# Variants of a minibinder against a Xanthomonas regulator

The target is a helix-turn-helix transcriptional regulator from Xanthomonas.

Target sequence: MDIGVRLMQARRNAGFTLRELAALLGVAHSTLGHWENNRSVPNARHLLKIAELTGVDAYVLLTGKPSKLNQTDSDSLPLPVGKRMA

Starting minibinder, 94 residues: SQRERDLALFEAFLEWAFDNFARGDLTESELRYLARVLIAAITEALGGDIELVRQRKAKVRRYLRENYGGDPALFRTLDRVAADEFDRFIRALQ

Predicted structure:
């Protein structure tokens, strides 16, 4: 899954037009459009700012996997205990 | 497969995070947060297989030495962050 679709969905779900979010990020709206169309990748500072402004955490934006929004994140990710090897 | 594509993507983003830190675009706290996020995703993509995660830790640390070893202070910071965050997940798998 491409990151651009997740960026676009986060923006739309937060209620921003391209121009509104681009202005808050300090970039041209065409730059944000390029990120949403996978023509380029935002730098990490912009990615983190998008996460802050839209309320979609960076885990979801970067991975496409559902966020676990509870205080037991290590417990809420049931990692398989590997077979104990000698 | 989709898992192989995901793994390649998460590793590319991990390298991207290191590069952004090296350029001064991130604090160490921000780097550590992104590394934790991406290594969690890498661990899940590897099916929580502890040996594969250990192999990936070694691969990433070799990448850091090869690409940042010429700047000892930068390399030490990147290497410490990577090792710490991989060890978080390795300990959880034991």
């Amino acid at each position: 899954m491409d990151i651009g679709v997740r960026l676009m969905q986060a923006r739309r779900n937060a209620g921003f037009t391209l121009r509104e979010l681009a202005a808050l990020l300090g970039v041209a709206h065409s730059t944000l459009g390029h990120w949403e169309n996978n023509r380029s990748v935002p730098n990490a500072r912009h990615l983190l700012k998008i996460a802050e402004l839209t309320g979609v955490d960076a885990y979801v934006l970067l991975t496409g996997k559902p966020s676990k929004l509870n205080q037991t994140d290590s417990d809420s990710l049931p990692l398989p205990v590997g077979k104990r090897m000698a | 497969s989709q898992r192989e594509r995901d793994l390649a993507l998460f590793e590319a983003f991990l390298e991207w995070a290191f590069d952004n830190f090296a350029r001064g675009d991130l604090t160490e706290s921000e780097l550590r947060y992104l590394a934790r996020v991406l290594i969690a995703a890498i661990t899940e993509a590897l099916g929580g297989d502890i040996e594969l995660v250990r192999q990936r830790k070694a691969k990433v640390r070799r990448y850091l030495r090869e690409n940042y070893g010429g700047d000892p202070a930068l390399f030490r910071t990147l290497d410490r962050v990577a090792a710490d965050e991989f060890d978080r997940f390795i300990r959880a798998l034991q």

All structures and binding outcomes described here are computed predictions, and none has been measured.

## 1. Y33I

Y33I, in the binder's second helix, ranks lower than the starting design. The tyrosine lies against target L48 and A58, whereas the isoleucine finds no lasting partner. The binder shifts, bringing its W16 against target V41 and its N20 against target N43. The shorter, branched side chain probably cannot span the gap that the ring bridges, and Y33 stays.

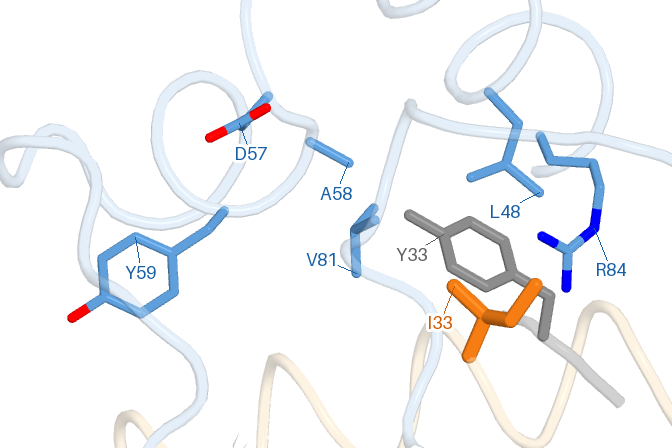
Y33I, with the old side chain in gray, the new one in orange and target residues, including L48, A58 and Y59, in blue. In every panel, a dashed line is a polar contact in that particular model; the text follows the consensus of the predictions, so the two can differ.

## 2. D25L + L34Y

D25L + L34Y is predicted to be very damaging, and the starting design is kept. Binder D25, in the loop after helix 1, only grazes target N43 and R45, while L34 in helix 2 rests against target L48. The model cannot place the variant reliably. A tyrosine may be too bulky at position 34, but its effect cannot be separated from the loss of the loop's charge.

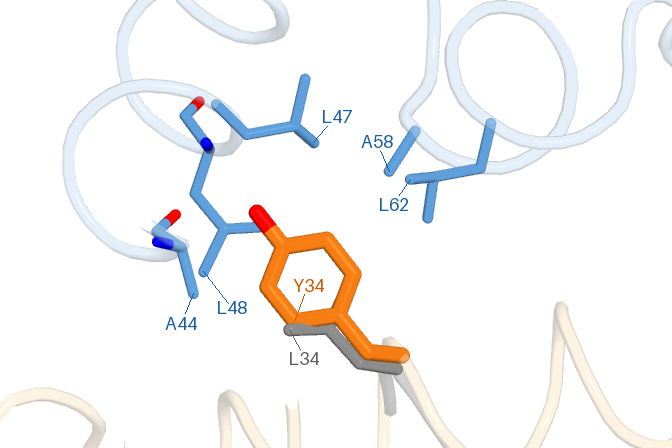
L34Y laid onto the earlier design's pose, near target A44, L47, L48, A58 and L62.

## 3. D25E

D25E alone makes the binder less likely to bind, by the model. Where the aspartate just brushes the target, the longer glutamate hydrogen-bonds to target N43, and a backbone hydrogen bond links it to target R45. These gains do not explain the result, so D25 stays: new hydrogen bonds are no guarantee of a better design.

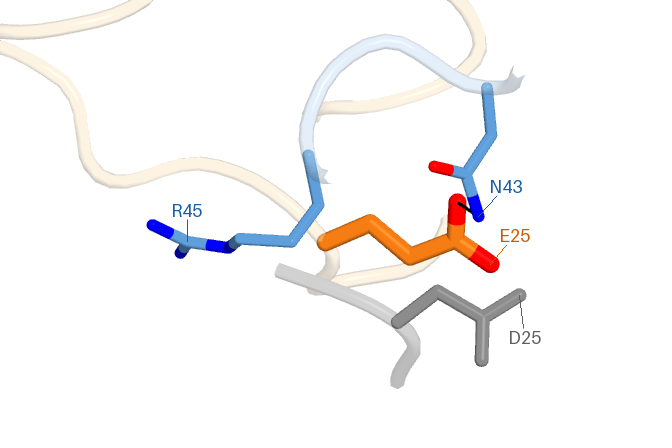
D25E beside target N43 and R45.

## 4. F13M + L26F

The pair F13M + L26F ranks lower than the start and is dropped. Binder F13, in helix 1, meets target I3 and L62, and the loop residue L26 meets target A44. Both replacements are hydrophobic, yet the variant has no dependable pose. Shape may be the issue, since one site loses a rigid ring and the other must accommodate one.

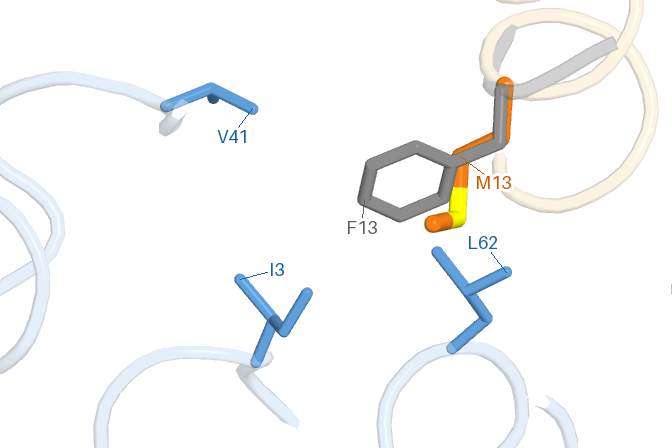
F13M laid onto the earlier design's pose, with target I3, V41 and L62.

## 5. A12Q + F13V + L38I + A40L

Together, A12Q + F13V + L38I + A40L are predicted to strengthen binding greatly, and this variant becomes the best design so far. In helix 1, Q12 lightly touches target V41 where alanine had no steady contact, and V13 sits against target A44 instead of I3 and L62. In helix 2, I38 keeps the contact with target L62, and L40 reaches target Y59, which A40 did not.

The whole binder shifts as well. Its L9 and W16 gain target V41, its F10 trades target K65 for L62, and W16 no longer leans on target A44 and L47. Placing a leucine against a tyrosine ring plausibly helps by burying nonpolar surface, but no single mutation can take the credit.

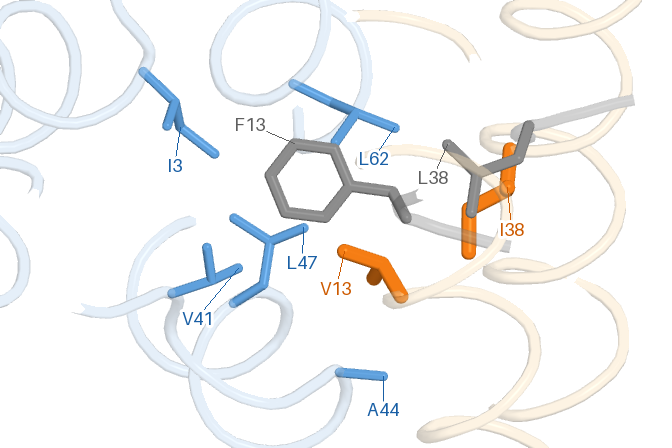
F13V and L38I among target I3, V41, A44, L47 and L62.

## 6. F10V

F10V ranks far lower than the best design so far and is discarded. The phenylalanine in helix 1 covers target L62 and T63, while valine scarcely reaches T63. The pose moves: binder L9 and V13 leave target V41 and A44 and meet M1, and binder N20 loses its hydrogen bond to the backbone of target R45. A large side chain here seems to hold helix 1 in place.

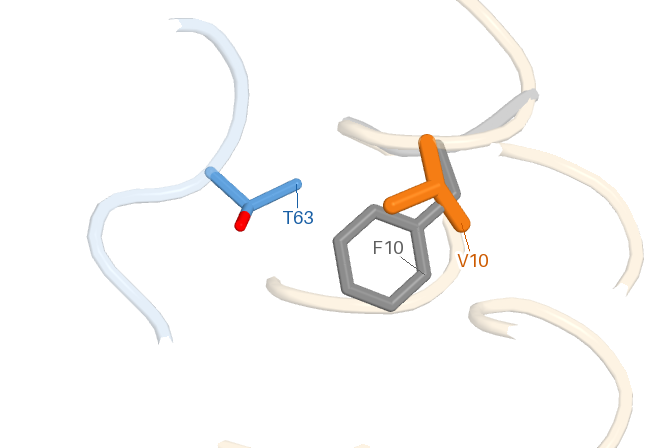
F10V near target T63, with the old binder laid onto the new pose.

## 7. F10Y + V13F

F10Y + V13F is predicted to be advantageous, and both mutations are carried forward. Y10 preserves the ring and its contacts with target L62 and T63. Where V13 met only target A44, F13 nestles among I3, V41, P42, N43, A44, L47 and L62. Elsewhere, binder L9 loses target V41, and binder E44 settles against target K68, giving up a salt bridge with K65.

Filling this largely nonpolar pocket is the likeliest source of the gain, although Y10 may contribute. The same phenylalanine reached only target I3 and L62 in the starting design, so what a residue offers depends on its neighbors and the pose.

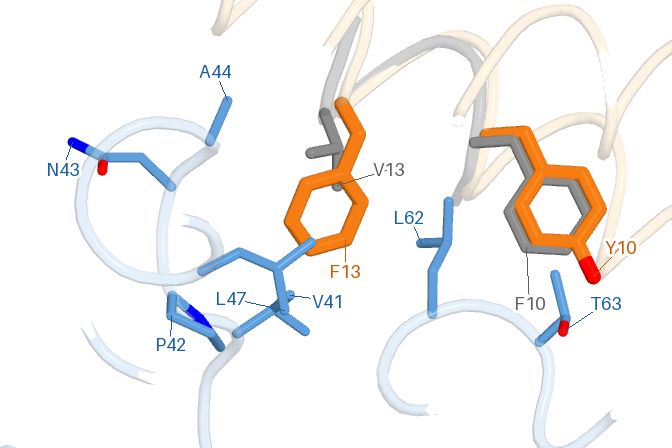
V13F and F10Y with target V41, P42, N43, A44, L47, L62 and T63.

## 8. V37A

Trimming helix 2 with V37A is predicted to weaken binding. Valine touches target A58, Y59 and L69, and alanine keeps A58 and Y59 but falls short of L69. Binder Y33 gains a hydrogen bond to the backbone of target A58, and binder E44 a salt bridge with target K65. These apparently do not repay the lost nonpolar contact, and V37 stays.

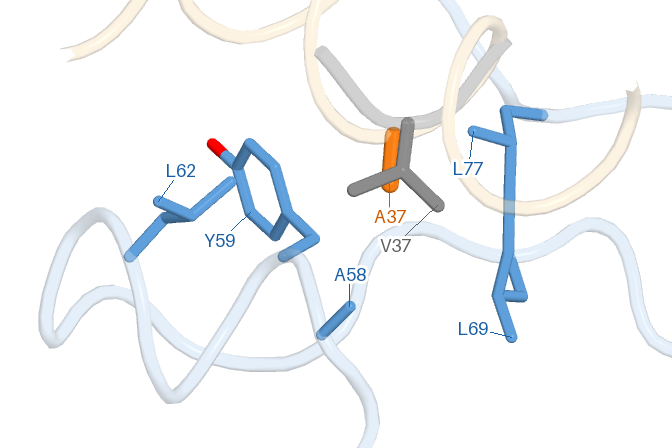
V37A facing target A58, Y59, L62 and L69.

## 9. E30T + A41Y + G48V + F89M

With E30T + A41Y + G48V + F89M, the design ranks far lower, and none of the mutations is kept. Beforehand, binder E30 touches target L48 and lies near the like-charged E52, while binder A41 skims target Y59, L62 and T63. Binder G48, in a loop, and F89, in helix 4, have no stable target contact.

The variant's placement is too uncertain to interpret. Tyrosine could crowd the interface at position 41, but replacing a loop glycine could also strain the binder's fold. Any benefit from removing the charge repulsion is hidden.

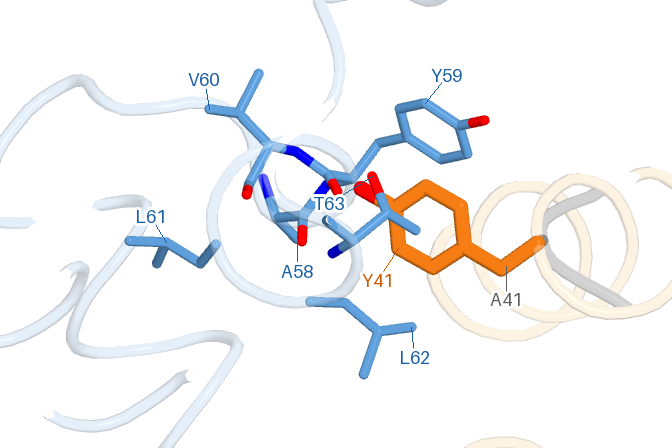
A41Y laid onto the earlier design's pose, beside target residues including Y59, L62 and T63.

## 10. R23A + V37H

By the model, R23A + V37H is much less likely to bind, so it is set aside. Binder R23 in helix 1 has no persistent target partner, whereas V37 fits against target A58, Y59 and L69. No trustworthy pose emerges. Suspicion falls on the larger, more polar histidine in that nonpolar site, though R23A is not tested separately.

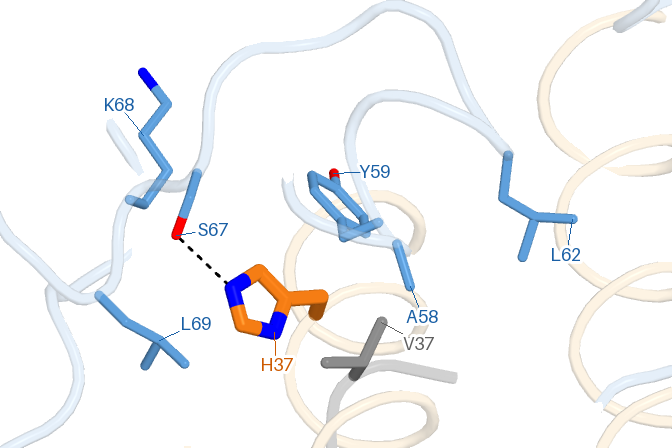
V37H with target A58, Y59, L62, S67, K68 and L69.

## 11. D25E + L52E

D25E + L52E is predicted to be tolerated, ranking about level, and is not adopted. Binder D25 already lies against target R45, and glutamate adds a salt bridge to it. Binder position 52, in helix 3, makes no regular target contact either way. As in variant 3, extra polar contacts from E25 bring no evident gain, perhaps because water competes for these groups.

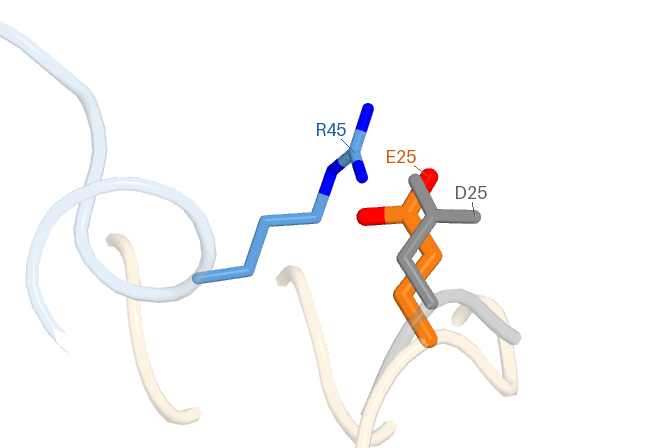
D25E next to target R45.

## 12. F13Q + V37Q

F13Q + V37Q is predicted to weaken binding sharply and is rejected. Q13 leaves most of the phenylalanine's pocket, lying against target M1, L62 and T63 and hydrogen-bonding to the L62 backbone. Q37 keeps target Y59 and L69, loses A58 and hydrogen-bonds to S67. In the displaced pose, binder Y10 loses target L62 and binder N20 loses target R45. The new polar contacts look like poor substitutes for buried hydrophobic side chains.

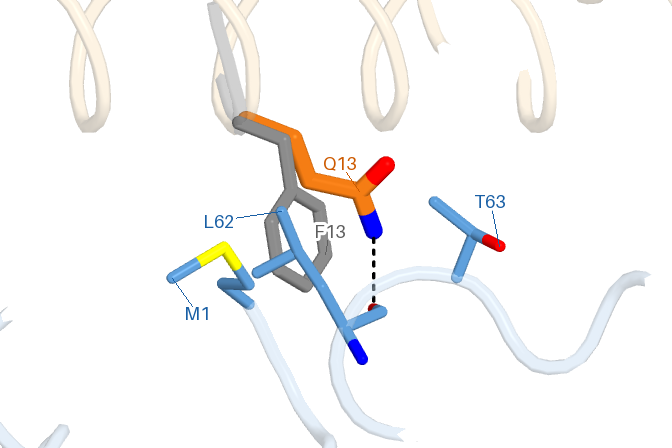
F13Q with target M1, L62 and T63, the old binder laid onto the new pose.

## 13. F13N + E44L

F13N + E44L ranks far lower, leaving the best design so far unchanged. The mutations remove the ring from the pocket around target L47 and L62, along with a helix 2 glutamate that hydrogen-bonds to target Y59 and pairs with target K68. The model finds no convincing arrangement. A small, polar asparagine probably suits the pocket badly, though E44L may share the blame.

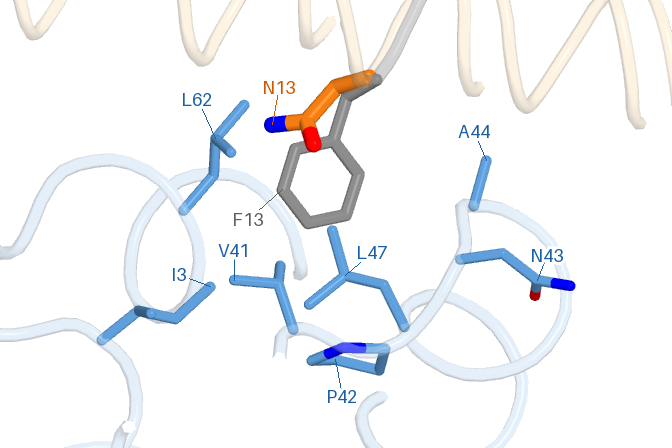
F13N laid onto the earlier design's pose, among target I3, V41, P42, N43, A44, L47 and L62.

## 14. W16S

W16S, in helix 1, ranks higher and becomes the best design so far. The tryptophan leans on target V41 and N43. Serine keeps N43 and hydrogen-bonds to the backbone of target A44, while binder L9 regains target V41. With F13 already filling the neighboring pocket, a small hydroxyl may suit the start of this target helix better than a bulky ring.

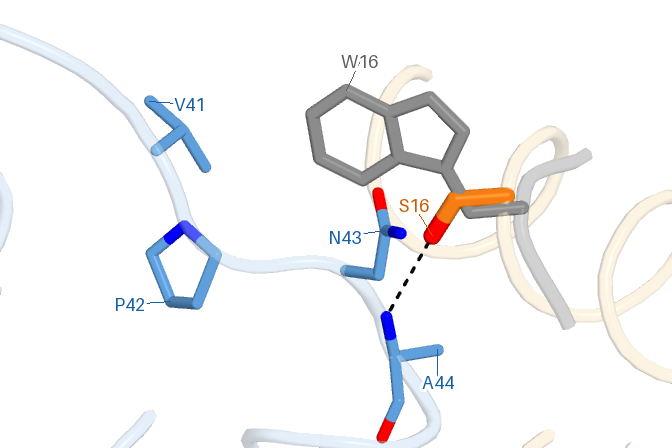
W16S beside target V41, P42, N43 and A44.

## 15. L9Q + F13Y

The combination L9Q + F13Y is predicted to be highly damaging and is not kept. In helix 1, L9 rests on target I3 and V41, which glutamine only brushes. Y13 retains target N43, L47 and L62 but loses I3, V41, P42 and A44. Both mutations bring polar groups to a mostly nonpolar patch, and either or both could account for the fall.

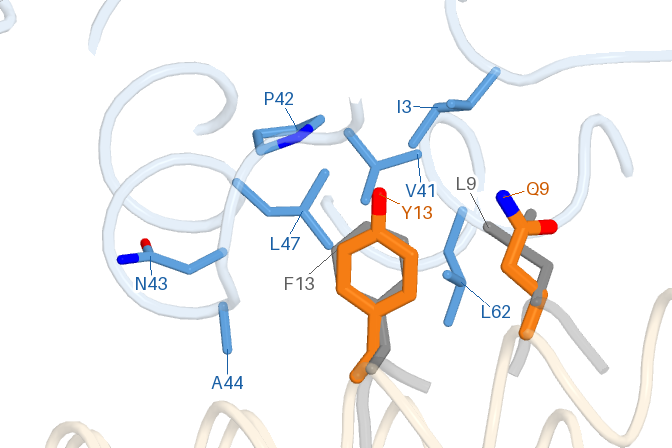
F13Y and L9Q with target I3, V41, P42, N43, A44, L47 and L62.

## 16. Y10F + E44I

Y10F + E44I leaves the ranking essentially unchanged, so the best design so far stands. F10 covers target L62 and T63 just as tyrosine does, suggesting that the ring matters more than the hydroxyl. I44 gives up the salt bridge with target K68 and only skims Y59, K65 and K68. Unless the mutations offset each other, that bridge contributes little.

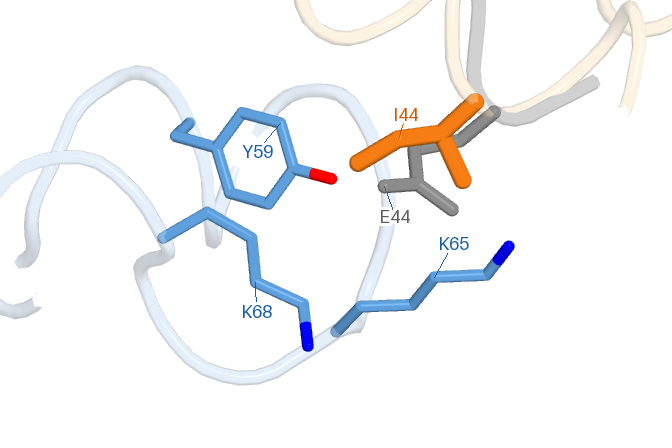
E44I near target Y59, K65 and K68.

## 17. L9A + L40R

L9A + L40R is predicted to be tolerated, with no clear gain, and both leucines stay. A9 touches target M1 instead of I3 and V41. R40 keeps target Y59 and exchanges K68 and L69 for S67, to which it hydrogen-bonds. Binder F13 loses target A44, and binder R36 and V37 lose target L69. Both mutated sites appear adaptable, with arginine's long carbon stem perhaps standing in for leucine.

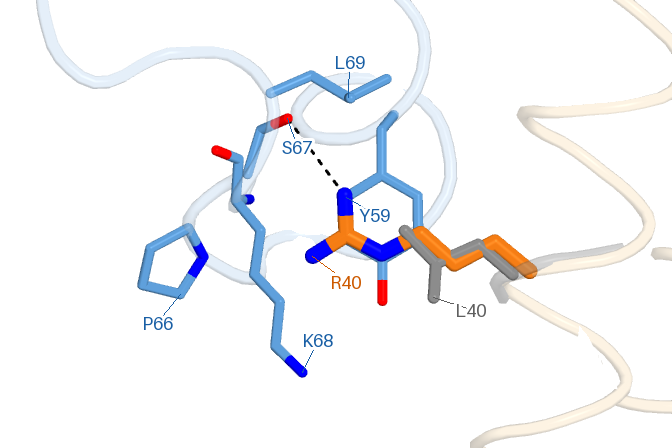
L40R alongside target Y59, P66, S67, K68 and L69.

## 18. A41L

A41L, in helix 2, makes the design far less likely to bind, by the model, and is dropped. Alanine just reaches target Y59, L62 and T63, and leucine makes fuller contact with them. However, binder Y10 loses target L62 and T63, and binder F13 loses target A44. The larger side chain seems to take space that Y10 needs, which also fits the result with A41Y in variant 9.

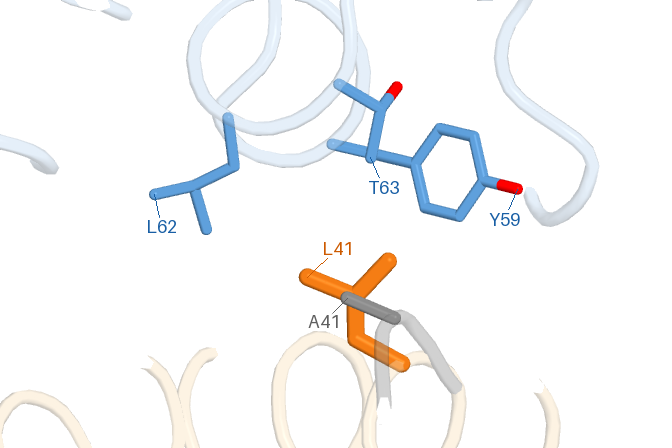
A41L against target Y59, L62 and T63.

## The final design

The best design overall is variant 14, which ranks far higher than the start. It carries F10Y + A12Q + W16S + L38I + A40L, with position 13 back at its original phenylalanine, and its interface is predicted with confidence.

Final sequence: SQRERDLALYEQFLESAFDNFARGDLTESELRYLARVIILAITEALGGDIELVRQRKAKVRRYLRENYGGDPALFRTLDRVAADEFDRFIRALQ

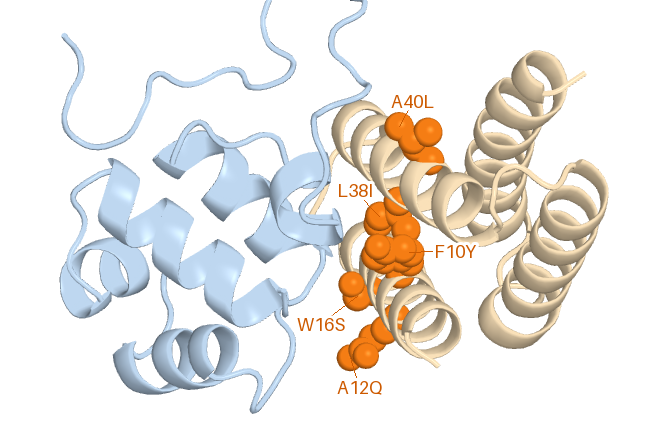
The whole final complex, with the target in pale blue, the binder in pale orange and the side chains that differ from the start as orange spheres.

## What this target wants from a binder

The predictions favor a hydrophobic face built from binder helices 1 and 2. At its center, phenylalanine at position 13 fills the pocket lined by target I3, V41, A44, L47 and L62, and tyrosine or phenylalanine at position 10 covers target L62 and T63. Along helix 2, the favored design sets Y33 and L34 against target L48, V37 against target A58, Y59 and L69, and I38 against target L62.

Small side chains are favored at two binder sites: alanine at 41, which appears to leave room for Y10, and serine at 16, which hydrogen-bonds to the target backbone as binder N20 does. Binder positions 9, 40 and 44 seem more forgiving, although glutamine at 9 remains suspect.

The predictions argue against shrinking binder positions 10, 33 or 37, enlarging 41, or putting polar side chains at 13 and 37, though that last lesson rests on combined mutations. Added hydrogen bonds and salt bridges are not expected to make up for disturbing the hydrophobic center.